Q: The target is the ribonuclease P protein component from Betaproteobacteria.

Target sequence: MIVSSLTRLTNADDFSSVFILRKRFSGEFINIFRKPNQLEYNRFGLIVGKKINKKAVARNYMKRVIRDVLRQFDNSSKLDIIIQVKKNFHKKDYPLVKKDIHSFIKTHAK

Starting minibinder: SKIKEILALLLFTYKVLEEQGISDDDEEEEIEIYANSKNLDDFEFFKFKNVKELKKKIEELLASQ

Modelled complex:
Amino acid sequence: MIVSSLTRLTNADDFSSVFILRKRFSGEFINIFRKPNQLEYNRFGLIVGKKINKKAVARNYMKRVIRDVLRQFDNSSKLDIIIQVKKNFHKKDYPLVKKDIHSFIKTHAK
Amino acid sequence: SKIKEILALLLFTYKVLEEQGISDDDEEEEIEIYANSKNLDDFEFFKFKNVKELKKKIEELLASQ
């Protein structure tokens, strides 16, 4: 079958978007979204825009922190997890970022 | 299929961006999205400089089905 339009796929997900956004975690530095997947492992996505920090080094640091925290989870939960940075964070903020990710995923794992 | 599972992750990511008000045309909102894999040594990711590139990748994968 040839290409179906992205508009059609987006429309099919409209109700799912409201449901997913209502169940998101919203912390000081990050939003966390999750959706069950059909795999035997978790998958992760990171959103860090230039609006949060113009310096690529800083954005890469934040991505590295989040990836390191995510590596600590086992795959039994079978979730797709999207983490969006909404405020610049630094080394001193690591404990809170880690706590928020662990708390949210732990509640929905198993 | 693998393509279907990749599409699911990218569509979920695209939906999050839309719900957060980040449009395809937002040149100041360059987005870097990493998709992790089950194997850290074999880390698979997609790096998109903006939502337009993510959308283009989704469209390419849809065309391959």

A: All structures and binding effects here are computed, not measured.

Q: Step 1 is p.Phe12Tyr, in the binder's first helix. Phe12 touches target Ile20, Phe33, Arg34, Lys35, Asp80 and Ile82. What is the consequence for binding?

A: Predicted binding is essentially unaltered, so the start remains the template, the best design so far. Tyrosine keeps those contacts and adds target Phe15 and a hydrogen bond to Arg34's backbone, without evident benefit.

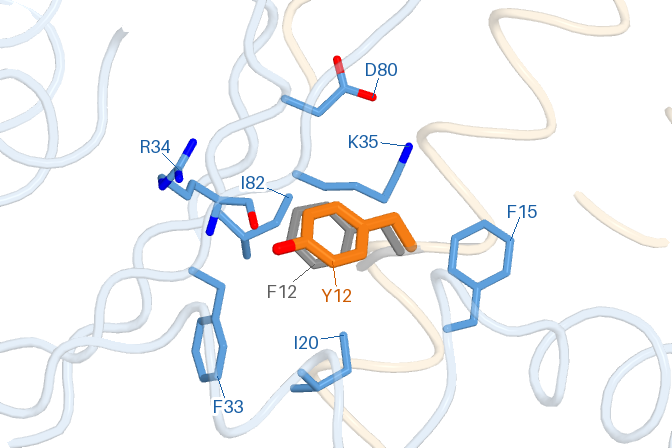
Close-up of p.Phe12Tyr near target Phe33 and Arg34, with the old side chain gray, the new orange and target residues blue. Dashes in these pictures mark polar contacts in a single prediction; the text follows the consensus of the predictions, so the two can differ.

Q: Step 2: p.Ile31Lys, at a strand residue resting on target Ile47, would impair recognition. True?

A: True, severely so in the prediction. Lysine still reaches Ile47, but its charge probably suits that hydrophobic neighbour poorly.

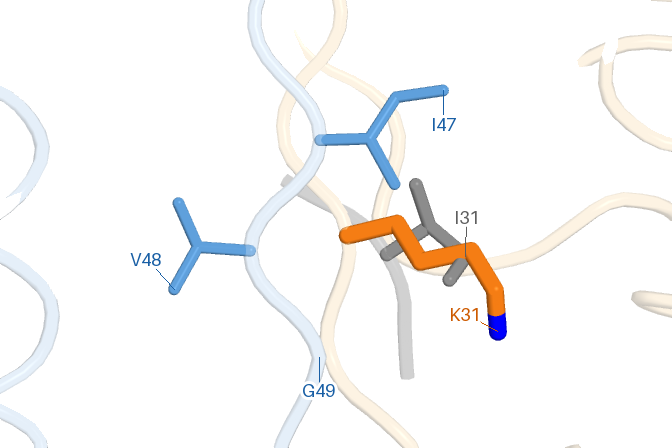
p.Ile31Lys beside target Ile47.

Q: Step 3 combines p.Leu9Met, p.Leu11Ala, p.Leu17Asn and p.Ile33Phe. The leucines contact target Arg43 and Asp80, Leu9, and Ile47, respectively; Ile33 grazes target Gly45. Should I worry?

A: Yes, binding is predicted to worsen. Met9 adds target Phe44 and Ala11 switches to target Leu6, while Asn17 only brushes Ile47 and Phe33 makes little contact. Lost hydrophobic bulk may contribute, but no mutation is isolated.

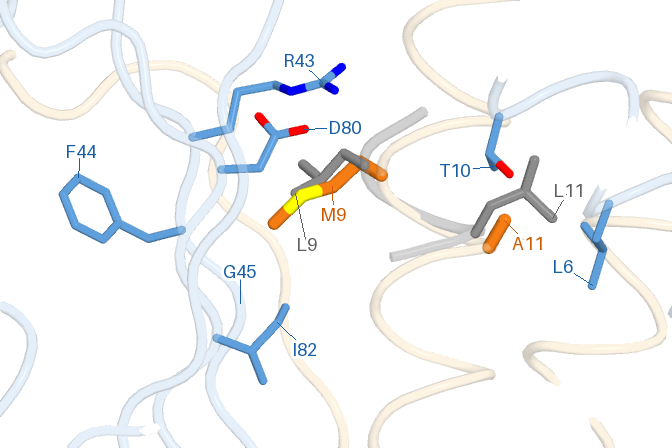
p.Leu9Met and p.Leu11Ala with target Leu6, Arg43 and Phe44.

Q: Step 4, p.Lys38Glu, changes a loop residue leaning on target Tyr41. Does it beat the template?

A: No, they are predicted to be on par. Glutamate leaves Tyr41 and skims target Asn75, so the old contact seems dispensable.

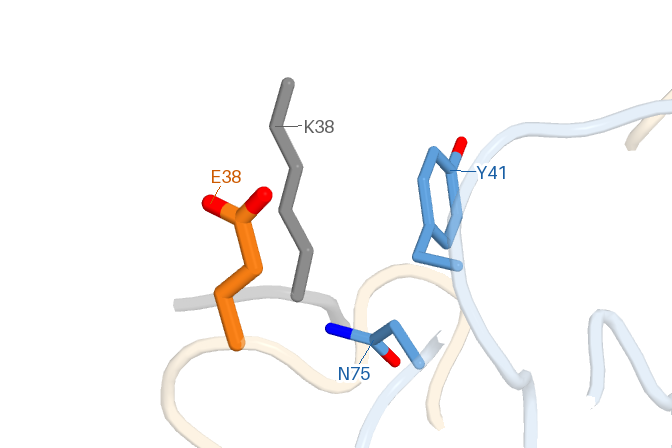
p.Lys38Glu with target Tyr41 and Asn75.

Q: Would step 5, p.Lys38Val, replacing that same lysine, destabilise the complex?

A: No, predicted stability holds. Valine also just skims target Asn75. Positive, negative and hydrophobic side chains all appear acceptable here.

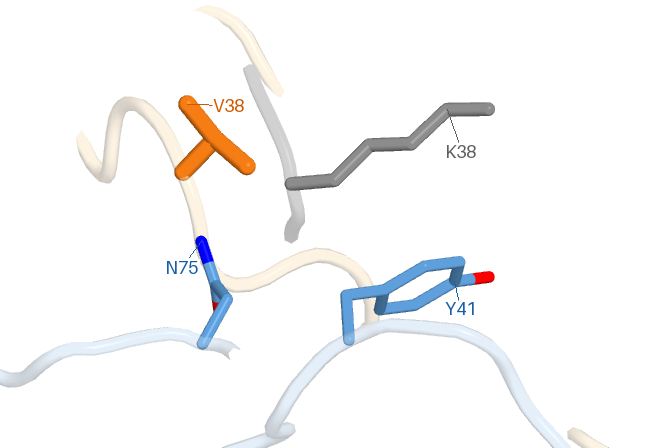
p.Lys38Val with target Tyr41 and Asn75.

Q: Step 6, p.Phe12Arg, removes the ring lying against target Phe33 and Ile82. How does binding respond?

A: Predicted binding is reduced. Arginine forms a salt bridge with target Asp80, but abandons Phe33 and Ile82 and approaches the positive Lys35 and Arg43. Repulsion and lost packing probably outweigh the bridge.

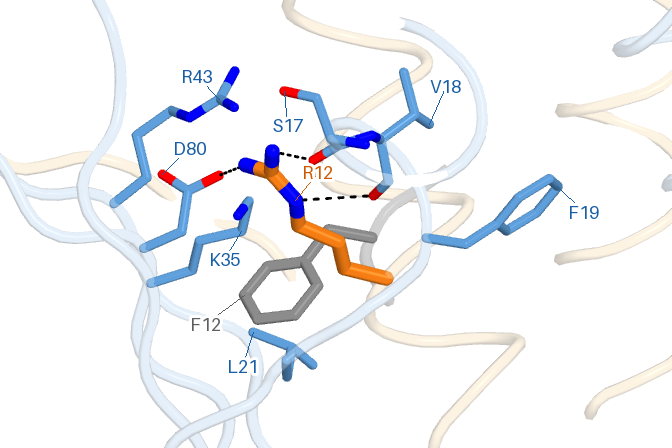
p.Phe12Arg among target Lys35, Arg43 and Asp80.

Q: Step 7 brings p.Leu9Thr, p.Lys15Glu, p.Glu28Asp and p.Ala35Ser. Leu9 meets target Arg43 and Asp80, Lys15 hydrogen-bonds to target Thr10's backbone, Glu28 grazes target Lys50 and Lys51, and Ala35 has no steady partner. Recognition would suffer: true?

A: True, the predicted loss is large, and the binder shifts position. Thr9 hydrogen-bonds to target Arg43, Glu15 pairs with target Arg22, and Asp28 bonds to target Lys50 through the backbone. These polar links may not compensate for the displacement, whose cause is unresolved.

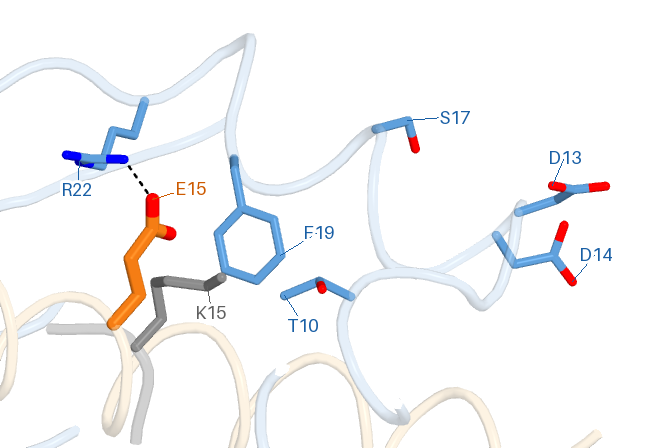
p.Lys15Glu with target Thr10, Phe19 and Arg22.

Q: Step 8 is p.Glu18Asn, at a helix residue hardly reaching target Thr10. Might it wreck binding?

A: No, it is predicted to leave binding alone. Asparagine finds no steady partner, suggesting a peripheral position.

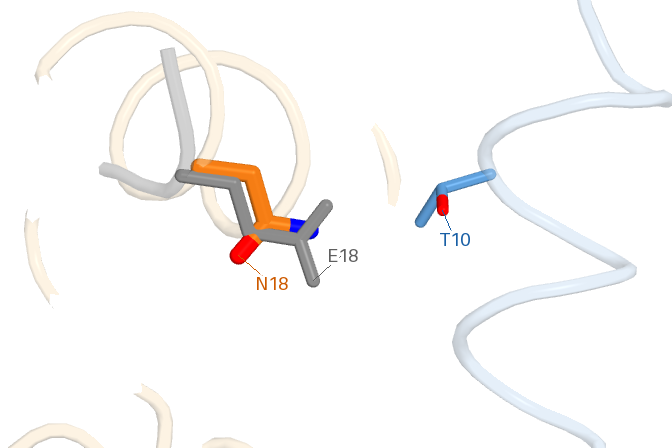
p.Glu18Asn near target Thr10.

Q: Step 9 makes p.Lys15Asp, p.Ile31Asn, p.Tyr34Val and p.Lys55Trp, at residues contacting target Thr10, Ile47, Leu46 and Leu6, respectively. Is this a better binder?

A: No, a much poorer one by prediction. Asp15 loses the hydrogen bond, Trp55 has no steady contact, and Val34 lies against target Phe44. Asn31 again puts polarity beside target Ile47, a plausible but unisolated cause.

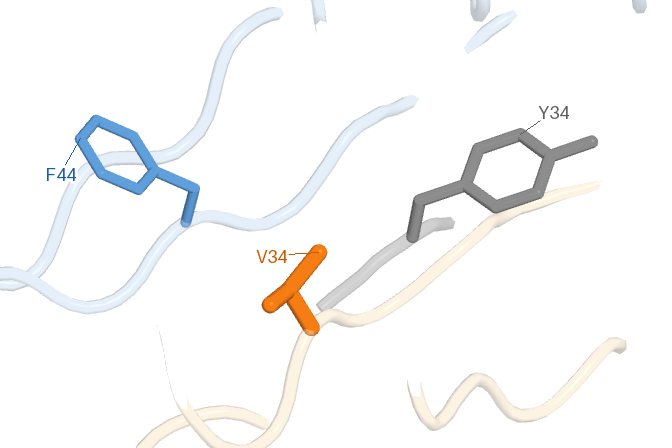
p.Tyr34Val beside target Phe44, with the old binder laid onto the new pose.

Q: Step 10, p.Glu29Arg, reverses the charge of a strand residue salt-bridged to target Lys51. Would you expect destabilisation?

A: No, computed stability stays about level. Arginine lies against target Ile47 instead, so the bridge looks replaceable.

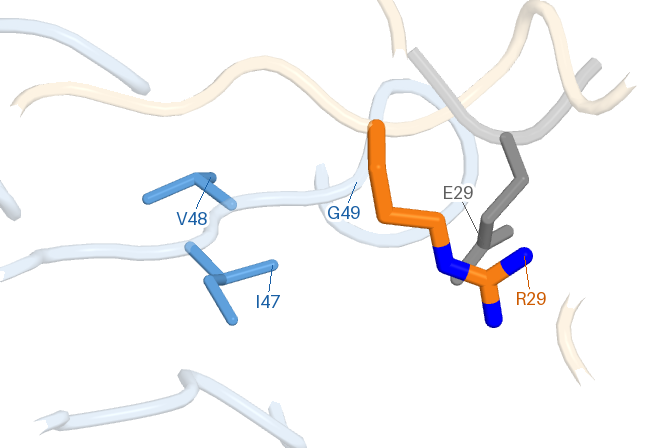
p.Glu29Arg near target Ile47, with the old binder overlaid on the new pose.

Q: In step 11, p.Val16Tyr enlarges a helix residue nestled against target Phe33 and Ile82. What happens to binding?

A: It falls sharply in the prediction. Tyrosine adds target Ile47 and a hydrogen bond to Gln84, but binder Phe12, Tyr14 and Gln20 each lose a contact. The ring probably disturbs how the helix sits.

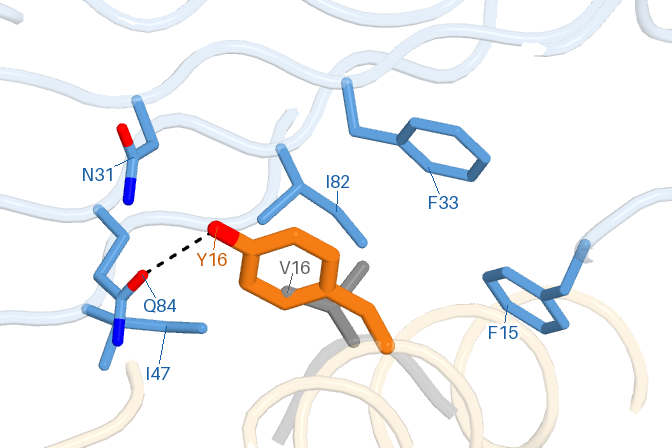
p.Val16Tyr among target Phe33, Ile47, Ile82 and Gln84.

Q: Step 12: p.Leu40Gln, at a loop residue touching target Arg71, would impair recognition. True?

A: Not true; predicted recognition stays steady. Glutamine has no lasting contact, though a new backbone hydrogen bond between binder Asn36 and target Asn42 may compensate.

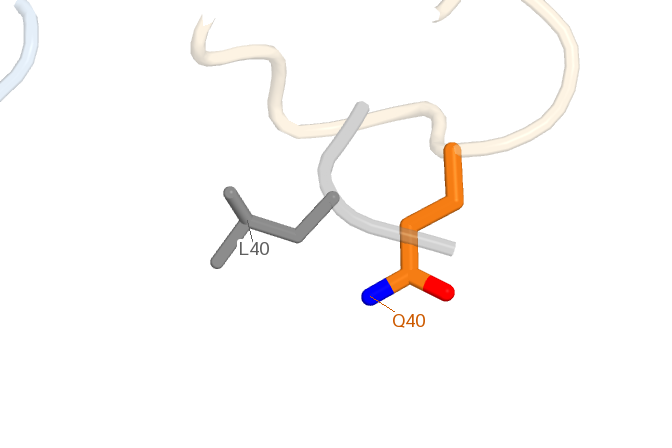
p.Leu40Gln, with the old binder overlaid on the new pose and no target residue close enough to draw.

Q: Step 13, p.Glu29Tyr, replaces the glutamate paired with target Lys51. Should that concern me?

A: No, it is predicted to enhance binding, and becomes the template. Tyrosine covers target Ile47 and Gly49. Glycine has no side chain, so a flat ring can plausibly settle there better than glutamate or arginine.

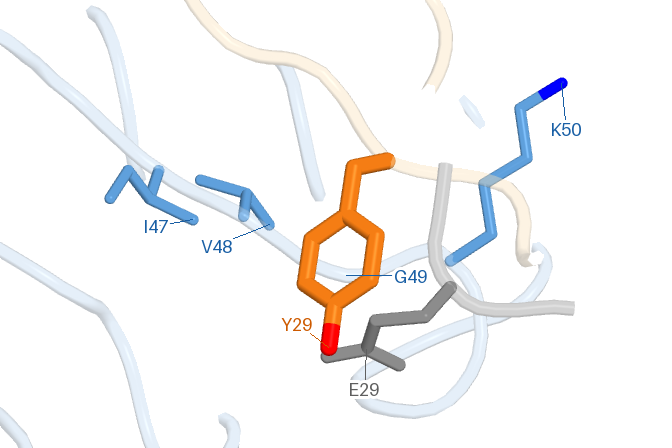
p.Glu29Tyr over target Ile47 and Gly49, with the old binder overlaid on the new pose.

Q: Step 14 combines p.Phe12Asp, p.Val16Met, p.Gln20Trp and p.Glu32His. Phe12 and Val16 share target Phe33 and Ile82, Gln20 touches target Gln84, and Glu32 forms salt bridges with target Lys63 and Arg67. Does this outdo the template?

A: No, predicted binding is far poorer, and no reliable binding arrangement emerges. Disrupting helix packing and strand salt bridges together may explain it.

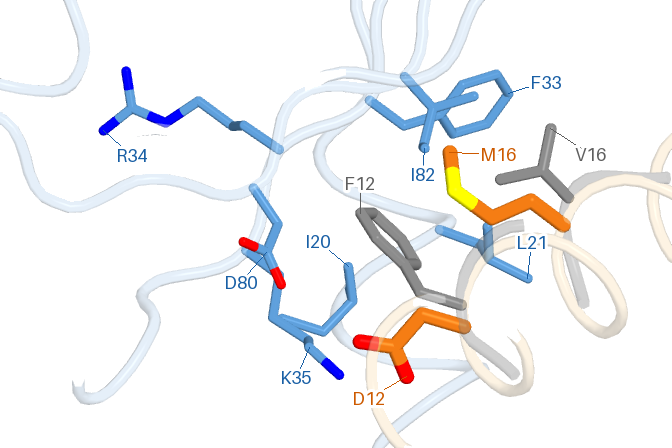
p.Phe12Asp and p.Val16Met laid onto the template's pose, near target Phe33 and Ile82.

Q: Step 15 is p.Leu9Met alone, where leucine meets target Arg43 and Asp80. Would it destabilise the complex?

A: No, predicted stability is much the same, so it is not kept. Methionine retains both partners and adds target Phe44, suggesting step 3's trouble lay in its other mutations.

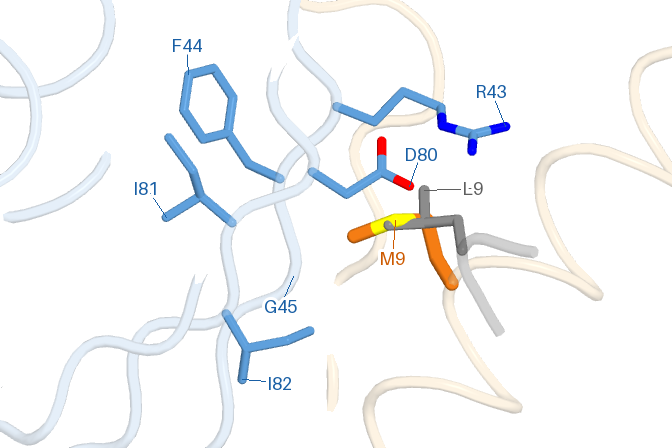
p.Leu9Met with target Arg43, Phe44 and Asp80.

Q: Step 16 makes p.Phe12His, p.Glu32Gly, p.Asp41Thr and p.Ile58Asn. Besides Phe12's packing and Glu32's salt bridges, Asp41 pairs with target Arg71 and Ile58 touches target Leu6. What is the effect?

A: Greatly reduced predicted binding, with the binder's placement uncertain. Two acidic partners for the target's positive residues disappear, and glycine may loosen the strand, but blame cannot be divided.

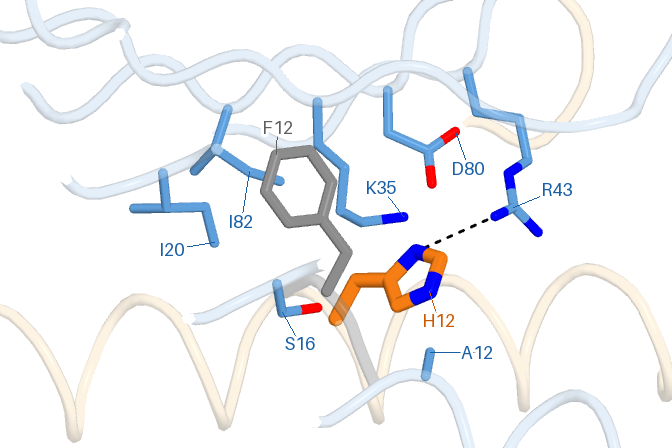
p.Phe12His near target Lys35, Asp80 and Ile82.

Q: Step 17 brings p.Leu11Tyr, p.Glu30Val, p.Glu32Leu and p.Asn36Asp. Leu11 touches target Leu9, the glutamates bridge to target Arg59, Lys63 and Arg67, and Asn36 hydrogen-bonds to target Tyr41. Recognition would be impaired: true?

A: True, heavily so in the prediction. Tyr11 moves to target Val3 and Leu6, and Asp36 loses the hydrogen bond. Val30 and Leu32 still touch the target, but the salt bridges go, as do backbone bonds to target Val48 and Leu46. That is a likely cause, though not isolated.

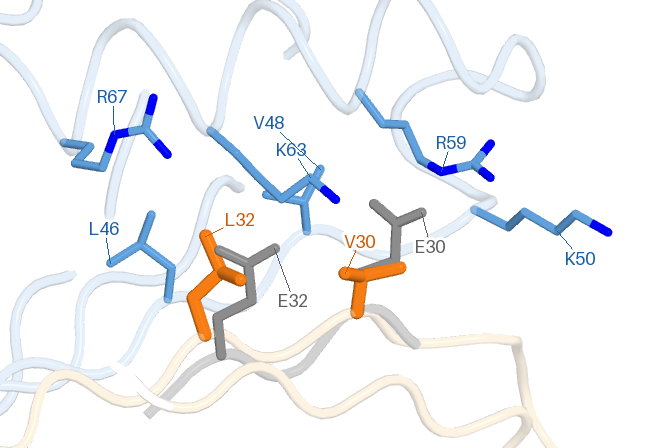
p.Glu30Val and p.Glu32Leu with target Leu46, Arg59, Lys63 and Arg67.

Q: Step 18 combines p.Leu9Met, p.Thr13Ile, p.Lys15Glu and p.Ala35Leu. Leu9 meets target Arg43 and Asp80, Thr13 grazes target Ile47 and Ile82, Lys15 pairs with target Asp14, and Ala35 skims target Tyr41 and Arg43. Could this wreck binding?

A: No, predicted binding improves, and all four enter the template. Ile13 sits against both target isoleucines and Met9 adds target Phe44, while Glu15 and Leu35 make only glancing contact. Met9 alone was neutral, so Ile13's hydrophobic fit is an attractive explanation, though untested by itself.

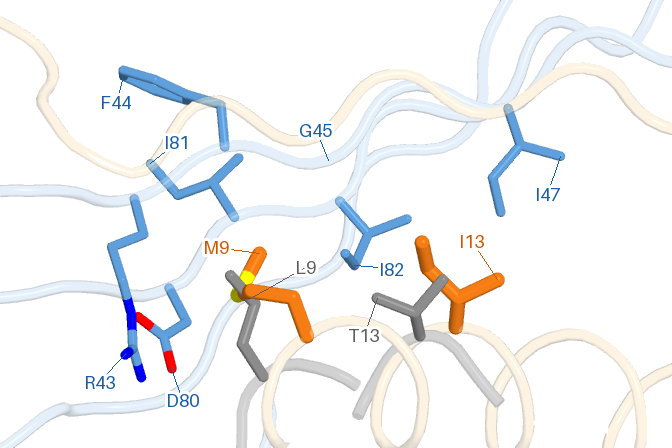
p.Leu9Met and p.Thr13Ile with target Phe44, Ile47 and Ile82.

Q: Step 19 is p.Phe12Leu, where the ring touches target Phe33, Arg34, Lys35, Asp80 and Ile82. Is it the better binder?

A: No, they are on par in the prediction, so Phe12 stays. Leucine keeps only the last three partners, suggesting that hydrophobic bulk suffices without a ring.

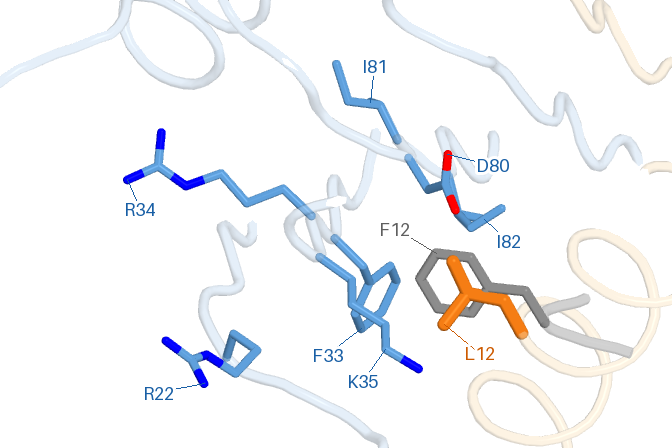
p.Phe12Leu with target Phe33, Lys35, Asp80 and Ile82.

Q: Which design is best overall?

A: The step 18 template, carrying p.Leu9Met, p.Thr13Ile, p.Lys15Glu, p.Glu29Tyr and p.Ala35Leu. It is predicted to bind far better than the start, through a confidently modelled interface.

Final sequence: SKIKEILAMLLFIYEVLEEQGISDDDEEYEIEIYLNSKNLDDFEFFKFKNVKELKKKIEELLASQ

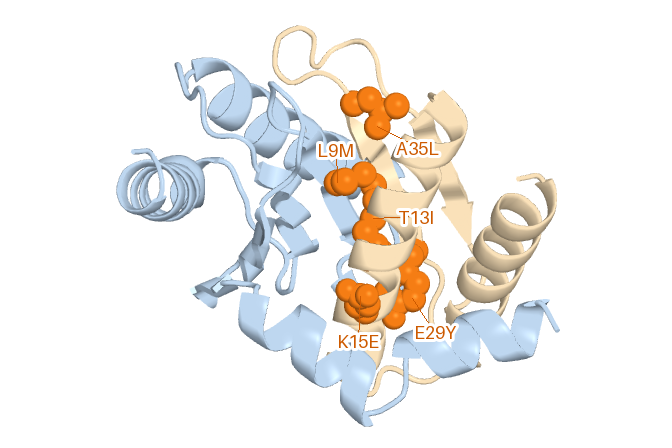
The final complex, target pale blue and binder pale orange, with side chains that differ from the start as orange spheres.

Q: What does this target want from a binder?

A: The predictions favor a helix presenting hydrophobic side chains to the target's sheet: leucine or methionine at binder position 9, phenylalanine, tyrosine or leucine at 12, probably isoleucine at 13, and a compact valine at 16.

Alongside, they favor a strand whose backbone pairs with target Phe44, Leu46 and Val48. It carries tyrosine at 29 over target Ile47 and Gly49, isoleucine at 31, and glutamates at 30 and 32 facing target Arg59, Lys63 and Arg67, although those glutamates were only changed alongside other residues.

Binder positions 18, 38 and 40 tolerate the substitutions tried. The predictions disfavor positive charge at 12 or 31, a bulky ring at 16, and combinations that strip the strand of its glutamates.